# Reading the interface of a helical binder against a seryl-tRNA synthetase

The target is serine--tRNA ligase from the DPANN group.

Target sequence: MSLEDFKKNLLKIREISVDYGRLIKDKEEIGLDIKNLKAKYREAKVEREVFSEYNKKLNAVEGELAKIREKVMEICRKNNLILNDEIKNVI

Starting binder, the first template: SRREDEEEAETARARRRRLRKISAFLRLLIAILTQISQHFLQQAGNGGANAEEVRELAEEAKELLRELEEKEEELEAEIEEEELEELFN

Folding the sequences together gives this model.
């Protein structure tokens, strides 16, 4: 592994750790918003379009999480690291 | 009310699930960083033209590893504290 490659790996790992924490928090917050909207929708207080908007936000966050999983898998592949089943479930 | 208490308990469990997920992910990054650093240092050799940059990158890796370990330990402590609080309430 070159100096440049090692430096790139350090930067990626730092970025991944920050992004992952934020994205998981965002997913939880959007999920709570959807739960609350479901309750209000049952009481005929929320338009269906607003509910669809929050589902779109959740899908976008899940898309970003998939990109993070791909980055981790790429780092592991390039460095010949073998992931066990427990680690694969985290990703 | 009982309903409000159950909703608060469910929210706390959901939060702990999130913290456990982040903690497990940090442990994965710690393992990856440790292995990459060990392989790099074995291959980089000492005394070459880039010896100072190798030492600087090694220090950066150690600092990042410490940061990840501190975050992971903080999450585990928070999870444990909340689990104990739930058991006694």
């Amino acid at each position: 592994m070159s100096l440049e490659d090692f430096k790139k790996n350090l930067l990626k790992i730092r970025e991944i750790s920050v992004d992952y924490g934020r994205l998981i928090k965002d997913k939880e917050e959007i999920g709570l918003d959807i739960k609350n909207l479901k309750a209000k929708y049952r009481e005929a207080k929320v338009e269906r379009e607003v509910f669809s908007e929050y589902n779109k936000k959740l899908n976008a966050v899940e898309g970003e999480l998939a990109k993070i999983r791909e980055k981790v898998m790429e780092i592991c592949r390039k460095n010949n690291l073998i992931l066990n089943d427990e680690i694969k479930n985290v990703i | 009310s009982r309903r409000e208490d159950e909703e608060e308990a469910e929210t706390a469990r959901a939060r702990r699930r999130r913290l456990r997920k982040i903690s497990a992910f940090l442990r994965l990054l710690i393992a990856i960083l440790t292995q990459i650093s060990q392989h790099f240092l074995q291959q980089a050799g000492n005394g070459g033209a880039n010896a100072e940059e190798v030492r600087e990158l090694a220090e950066e890796a150690k600092e990042l590893l410490r940061e990840l370990e501190e975050k992971e330990e903080e999450l585990e402590a928070e999870i444990e504290e909340e689990e104990l609080e739930e058991l006694f309430n």

Every structure here is a computed model, and every outcome is a predicted change in binding, not one measured in the laboratory.

## Helix 1 near target K27 and C76

The first mutant carries K21H/N50E. In the template, binder K21 on helix 1 sits near target K27, a like charge, while binder N50 in the loop rests against target L3. If K21H/N50E is applied to the binder, binding is predicted to stay flat, so the template is kept. H21 makes only light contact with target Y20 and V90, and E50 still rests against L3. Histidine probably eases the like-charge clash, but it finds no firm partner in exchange.

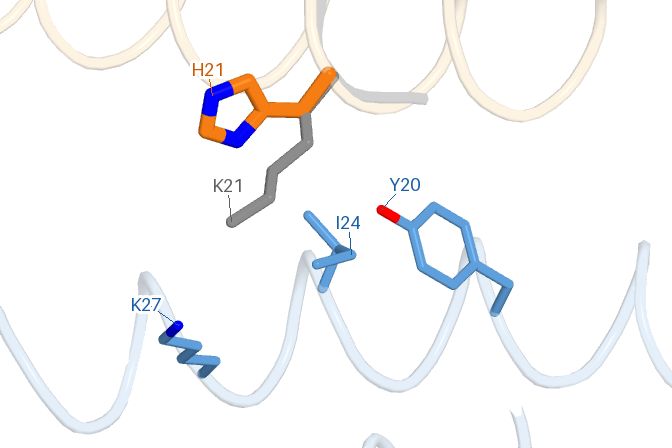
Close-up of K21H near target residues Y20, I24 and K27, with the old side chain in gray, the new one in orange and the target's residues in blue. Only one of the repeated predictions is pictured each time, with dashes for its possible hydrogen bonds; the description keeps to bonds found in a majority of the models.

The mutant R18M/I32E changes two more helix 1 positions. Binder R18 lies along target I24 and E28 and forms a salt bridge with E28; binder I32 sits against target C76 and L81. Summary for R18M/I32E: a large predicted setback, and the template is unchanged. The model does not settle on a reliable pose, so no new contacts can be read. The likelier cause is the negative charge that I32E brings to a nonpolar patch, though the two mutations were not separated.

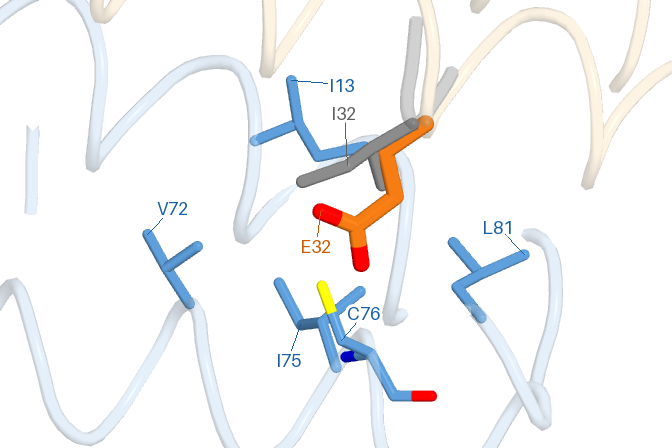
Close-up of I32E, laid onto the earlier design's pose, with target residues I13, V72, I75, C76 and L81.

## The long face of helix 1 and its helix 2 neighbor

The next mutant, I36L/L68F, touches both helices. Binder I36 on helix 1 contacts target M1, F6 and N79, while binder L68 on helix 2 only grazes target I13 and S17. The predicted outcome of I36L/L68F is a plain gain in binding to the target, and this mutant becomes the new template. L36 now meets M1, N9, N79 and L81, and F68 sits firmly against I13 and S17. Nearby, the side chain of binder Q35 gains a hydrogen bond to the backbone of target I82. Phenylalanine's larger nonpolar surface may help at position 68, but the pair shares the credit.

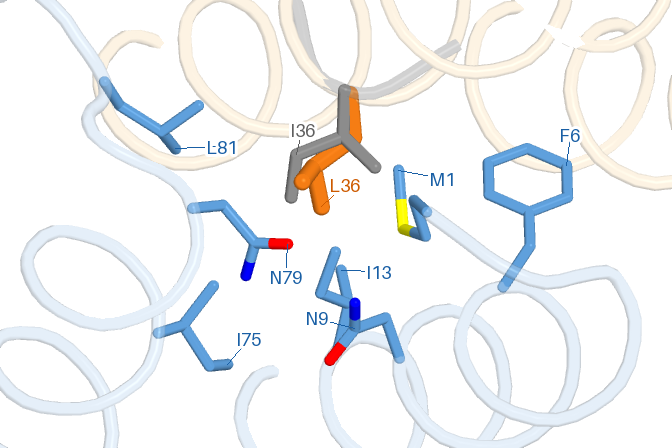
Close-up of I36L with target residues M1, F6, N9, I13, I75, N79 and L81.

In the mutant A24V/F25Y/L28I, all the mutations fall on helix 1. Binder A24 contacts target V90; binder F25 lies among target I16, Y20, V72 and V90; binder L28 meets target I87 and I91. If A24V/F25Y/L28I is applied to the binder, binding is predicted to go down sharply, and the template stays. No dependable pose emerges, so the new contacts are unknown. One plausible cause is the polar hydroxyl that F25Y brings to a largely nonpolar pocket, but nothing here isolates it.

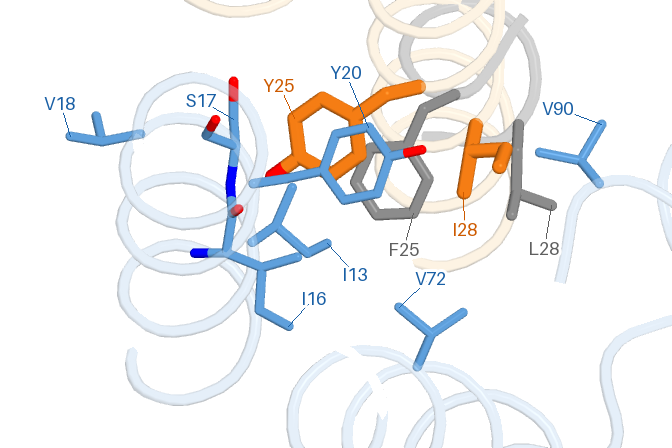
Close-up of F25Y and L28I, laid onto the earlier design's pose, with target residues I13, I16, S17, V18, Y20, V72 and V90.

The mutant L33Y/L36T/Q43L works further along the same helix. Binder L33 contacts target I13, and binder L36 contacts target M1, N9, N79 and L81. The side chain of binder Q43 touches M1 and hydrogen-bonds to its backbone. Summary for L33Y/L36T/Q43L: a large predicted setback, with the template retained. Again the model gives no trustworthy pose. Threonine is smaller and more polar than leucine, so L36T may give up nonpolar contact with M1 and L81, although any of the mutations could contribute.

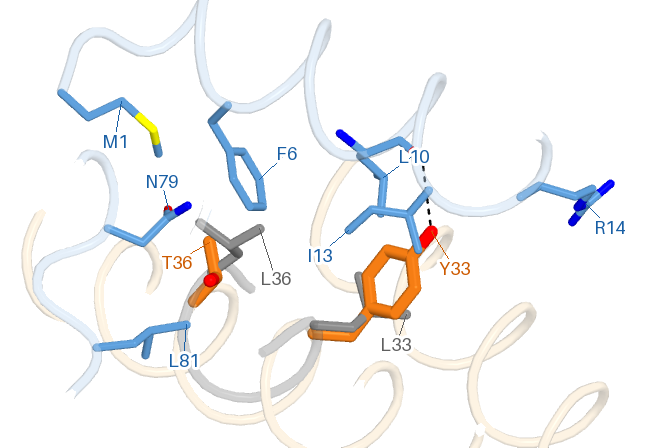
Close-up of L36T and L33Y with target residues M1, F6, L10, I13, R14, N79 and L81.

## Around target I82 and L3

The mutant Q35E/E53M pairs a helix 1 position with one on helix 2. Binder Q35 touches target L81 and I82, and its side chain hydrogen-bonds to the backbone of I82. Binder E53 lies against target L3. The predicted outcome of Q35E/E53M is a plain loss of binding to the target, and the template does not change. E35 keeps L81 but loses both the contact and the hydrogen bond at I82; M53 still meets L3. The lost hydrogen bond is the likeliest reason.

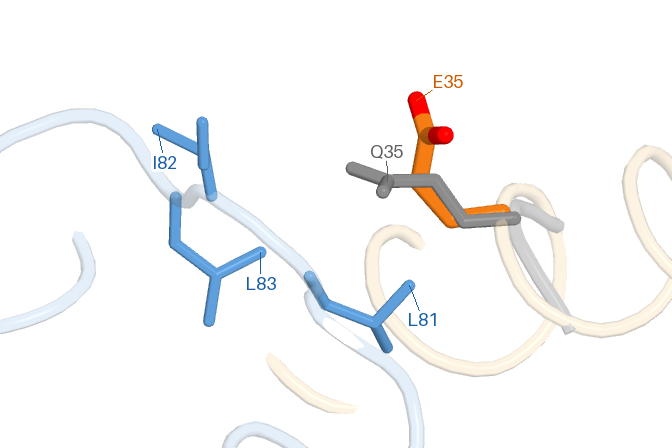
Close-up of Q35E with target residues L81, I82 and L83.

In the mutant F40Y/L64F, binder F40 on helix 1 starts out against target L3 and F6, and binder L64 on helix 2 against target R14. If F40Y/L64F is applied to the binder, binding is predicted to go down by a large margin, so the template stands. Yet Y40 keeps L3 and F6 and adds M1, while F64 keeps R14 and adds L10. Elsewhere, binder E10 gains a salt bridge with target K35, and binder Q35 loses its contact with I82. These contacts do not explain so large a drop.

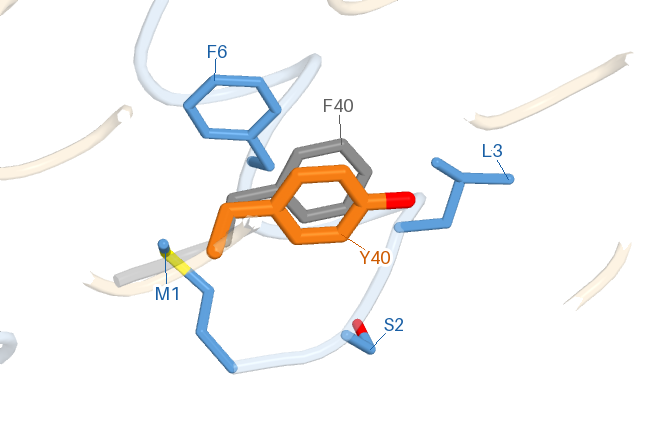
Close-up of F40Y with target residues M1, S2, L3 and F6.

## Helix 1 from target L32 to M1

The mutant K21L/I32M returns to two helix 1 positions. Binder K21 still sits near the like charge of target K27, and binder I32 contacts target C76, L81 and L83. Summary for K21L/I32M: a neutral change, as predicted, and the template is kept. L21 lightly touches target Y20, I24 and V90. M32 keeps its earlier partners and adds V72 and I75. Methionine, like isoleucine, is nonpolar, which probably lets it suit this patch.

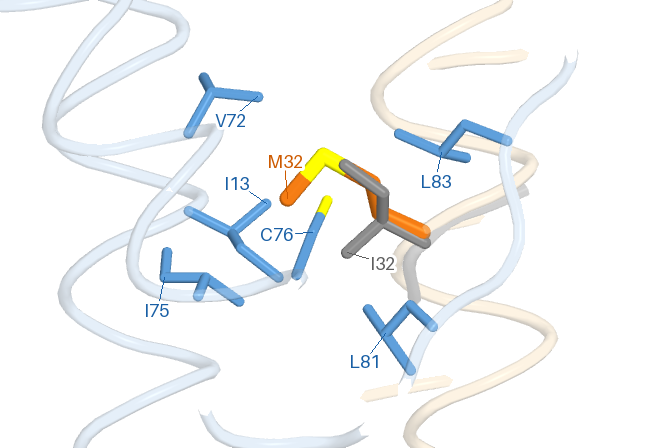
Close-up of I32M with target residues I13, V72, I75, C76, L81 and L83.

The mutant H39K/G47R adds positive charge. Binder H39 on helix 1 has only slight contact with target M1, N79, N80 and L81, and binder G47 in the loop has no lasting contact with the target. The predicted outcome of H39K/G47R is a plain gain in binding to the target, and the template now carries both mutations. K39 lies against L81, while R47 still has no steady partner. Away from the mutations, binder E10 forms a salt bridge with target K35, and binder R18 reaches target K25. Lysine's long side chain may help it meet L81, but the contacts account for the gain only in part.

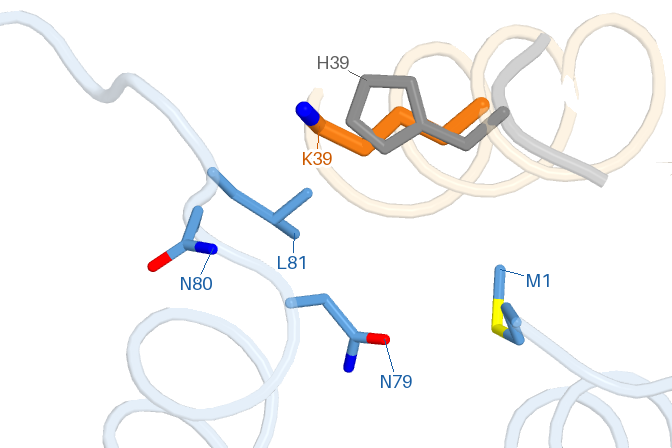
Close-up of H39K with target residues M1, N79, N80 and L81.

In the mutant A14H/L29I/L33A, every mutation is on helix 1. Binder A14 grazes target E28 and L32, binder L29 meets target S17, and binder L33 lightly touches target L10 and I13. If A14H/L29I/L33A is applied to the binder, binding is predicted to fall steeply, and the template holds. H14 sits against L32, I29 trades S17 for I13, and A33 retains only a faint contact with I13. L33A removes nonpolar bulk beside L10 and I13, a possible cause that this combination cannot confirm.

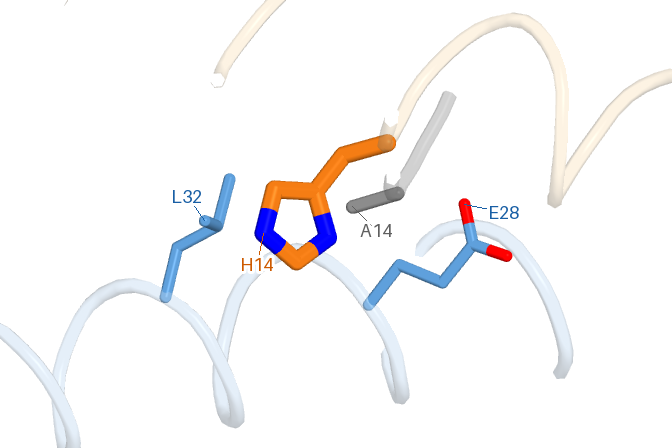
Close-up of A14H with target residues E28 and L32.

The mutant R18E/Q43M reverses one charge and removes a polar group. Binder R18 lies along target I24, K25 and E28; binder Q43 contacts target M1 and hydrogen-bonds through its side chain to M1's backbone. Summary for R18E/Q43M: predicted to be a neutral change, so the template remains. E18 forms a salt bridge with target K27, and M43 stays against M1 without the hydrogen bond. Binder E10 also loses its salt bridge with target K35, while binder E7 gains one with target R42. The new salt bridges may offset the lost polar contacts.

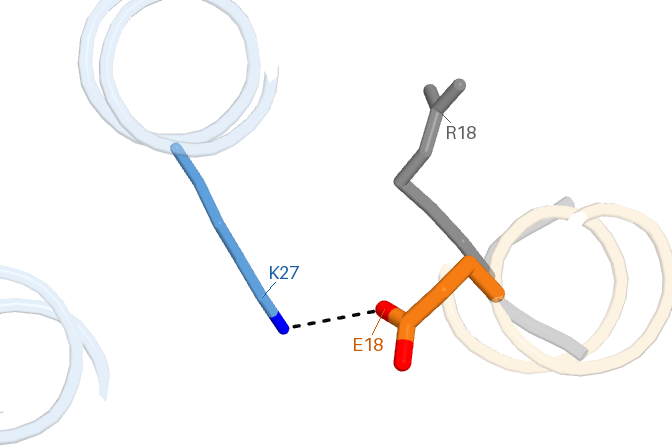
Close-up of R18E, with the old binder laid onto the new pose, beside target residue K27.

## Target V90, R14 and L3

The mutant F25Y/E67K joins a helix 1 mutation to one on helix 2. Binder F25 contacts target I16, Y20, V72 and V90, and binder E67 forms a salt bridge with target R14. The predicted outcome of F25Y/E67K is a large loss of binding to the target, and the template is not replaced. Y25 keeps all of F25's partners, but K67 now places a like charge near R14. Exchanging attraction for repulsion there is a likely cause, though F25Y may contribute.

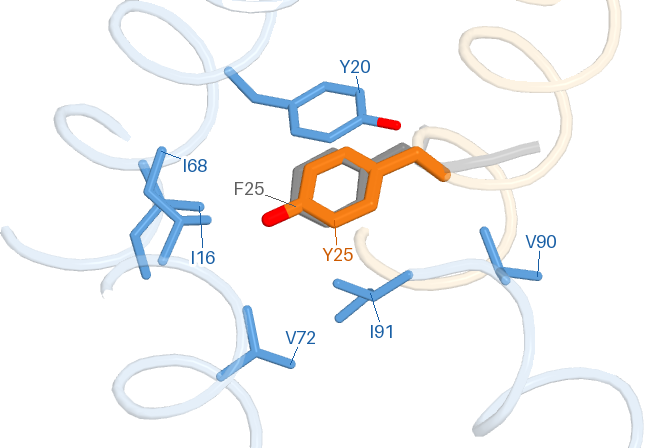
Close-up of F25Y with target residues I16, Y20, I68, V72, V90 and I91.

The mutant F40L/L64I changes only the shape and size of nonpolar side chains. Binder F40 contacts target L3 and F6, and binder L64 contacts target R14. If F40L/L64I is applied to the binder, binding is predicted to stay flat, and the template is retained. L40 keeps F6 but loses L3; I64 keeps R14 and adds L10. Binder N50 picks up contact with L3. Leucine remains nonpolar beside F6, which may be enough at this position.

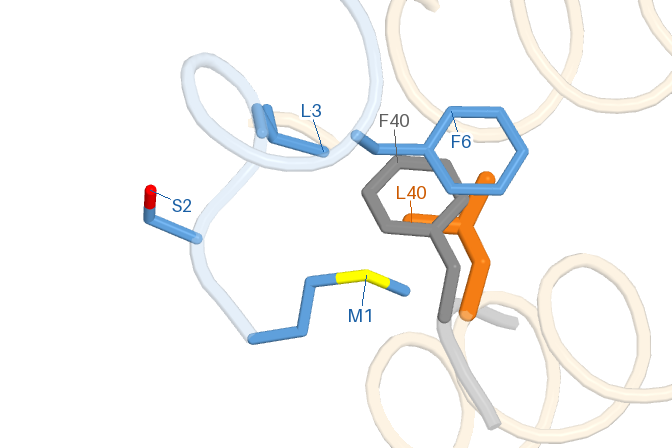
Close-up of F40L with target residues M1, S2, L3 and F6.

In the mutant R15F/L28A/E67D, binder R15 has no steady target contact, binder L28 meets target L83, I87 and I91, and binder E67 holds its salt bridge with target R14. Summary for R15F/L28A/E67D: a large predicted setback, leaving the template in place. The pose shifts. F15 still lacks a steady partner, A28 touches only V90, and D67 makes just slight contact with R14. The loss of leucine's nonpolar bulk at position 28 is one plausible reason, but the weakened contact with R14 could matter too.

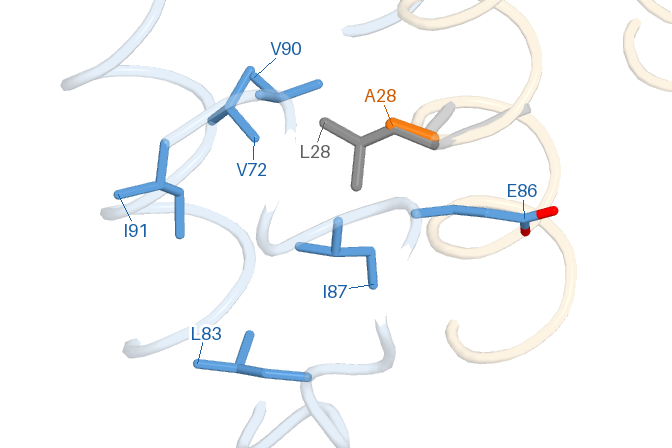
Close-up of L28A with target residues V72, L83, E86, I87, V90 and I91.

## Target K35, I24 and F6

The mutant E10T/K21A removes two charges from helix 1. Binder E10 contacts target K35 and forms a salt bridge with it; binder K21 sits near the like charge of target K27. The predicted outcome of E10T/K21A is no real change in binding to the target, so the template is kept. T10 touches target L32 and K35, and A21 rests against target I24. Losing an attraction at K35 may be balanced by relieving a repulsion near K27.

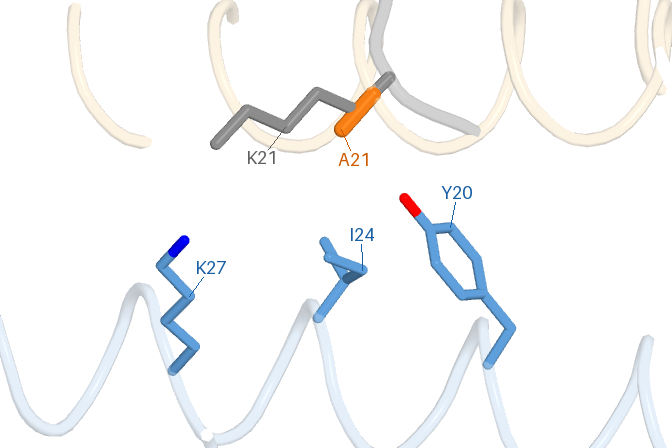
Close-up of K21A with target residues Y20, I24 and K27.

The mutant I22N/A44S/A61G spans both helices. Binder I22 on helix 1 contacts target I24, binder A44 has no steady target contact, and binder A61 on helix 2 meets target F6 and L10. If I22N/A44S/A61G is applied to the binder, binding is predicted to go up plainly, and the result is the new template. N22 lightly touches Y20, G21 and I24, S44 grazes M1, and G61 has only faint contact with L10. Binder N50 and V54 now rest against target L3. The mutated positions themselves touch the target less firmly or only lightly, so the contacts do not clearly explain the gain.

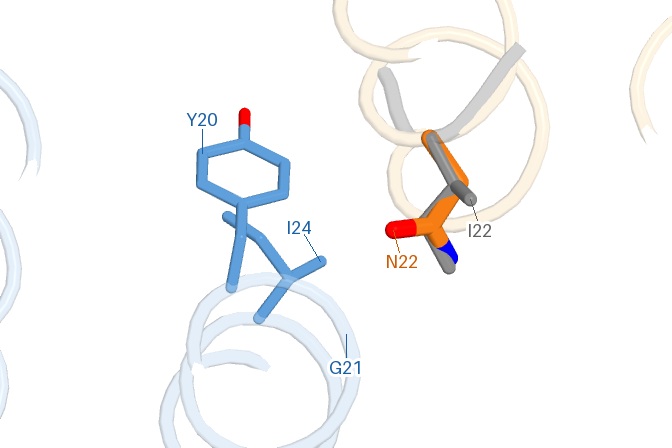
Close-up of I22N with target residues Y20, G21 and I24.

The mutant N22A/F40H starts from that template. Binder N22 has its light contacts with target Y20, G21 and I24, and binder F40 lies against target L3 and F6. Summary for N22A/F40H: a plain predicted setback, and the template stands. A22 only grazes Y20, while H40 keeps F6 but loses L3. Histidine is more polar than phenylalanine, which may suit this nonpolar site poorly, though N22A could share the blame.

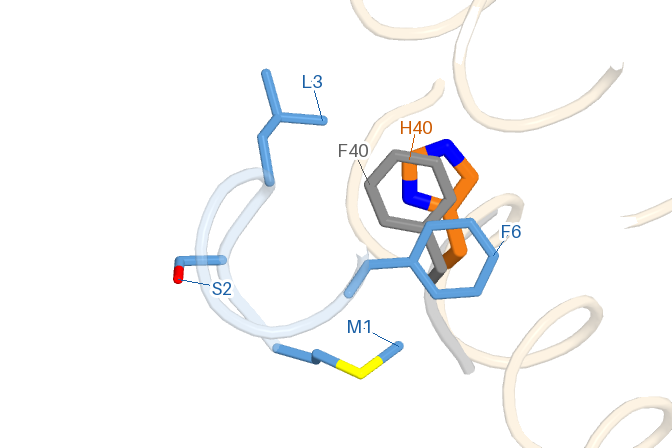
Close-up of F40H with target residues M1, S2, L3 and F6.

## The best design as a whole

The best design is the template carrying I36L/L68F, H39K/G47R and I22N/A44S/A61G together. Its binding is predicted to be far better than the starting binder's.

Final binder: SRREDEEEAETARARRRRLRKNSAFLRLLIAILTQLSQKFLQQSGNRGANAEEVRELAEEGKELLREFEEKEEELEAEIEEEELEELFN

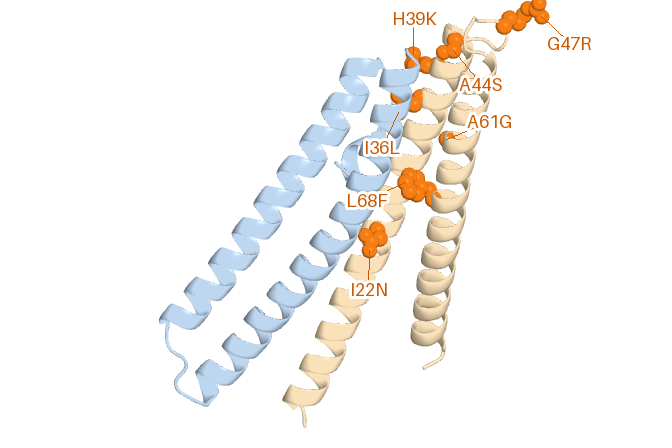
The whole final complex, with the target in pale blue, the binder in pale orange and the side chains that differ from the start shown as orange spheres.

## What this target wants from a binder

The predictions favor a nonpolar stripe along helix 1. Position 25 appears to want phenylalanine beside target I16, Y20, V72 and V90, since tyrosine appears only in mutants with large predicted losses. Leucine is favored at 28 and 33, where each replacement also came with a large loss. Position 32 accepts isoleucine or methionine, and 36 favors leucine. At 40, phenylalanine or leucine fits beside target F6, while tyrosine and histidine came with losses. On helix 2, phenylalanine at 68 belongs to a favored pair.

Polar side chains matter at particular points. Glutamine at 35 is favored for its hydrogen bond to the backbone of target I82, and glutamate at 67 for its salt bridge with target R14. Lysine at 39 is part of a predicted gain.

Other positions look forgiving. Position 21 tolerated histidine, leucine and alanine, and 10 tolerated threonine, all without real predicted change. At 18, glutamate was tolerated alongside a methionine at 43.

The predictions advise against a negative charge beside target C76 and L81, a positive charge near target R14, and trimming the leucines that face target I13 and I87. Most of these mutations were tried in company, so each lesson is a lead to test alone, not a settled rule.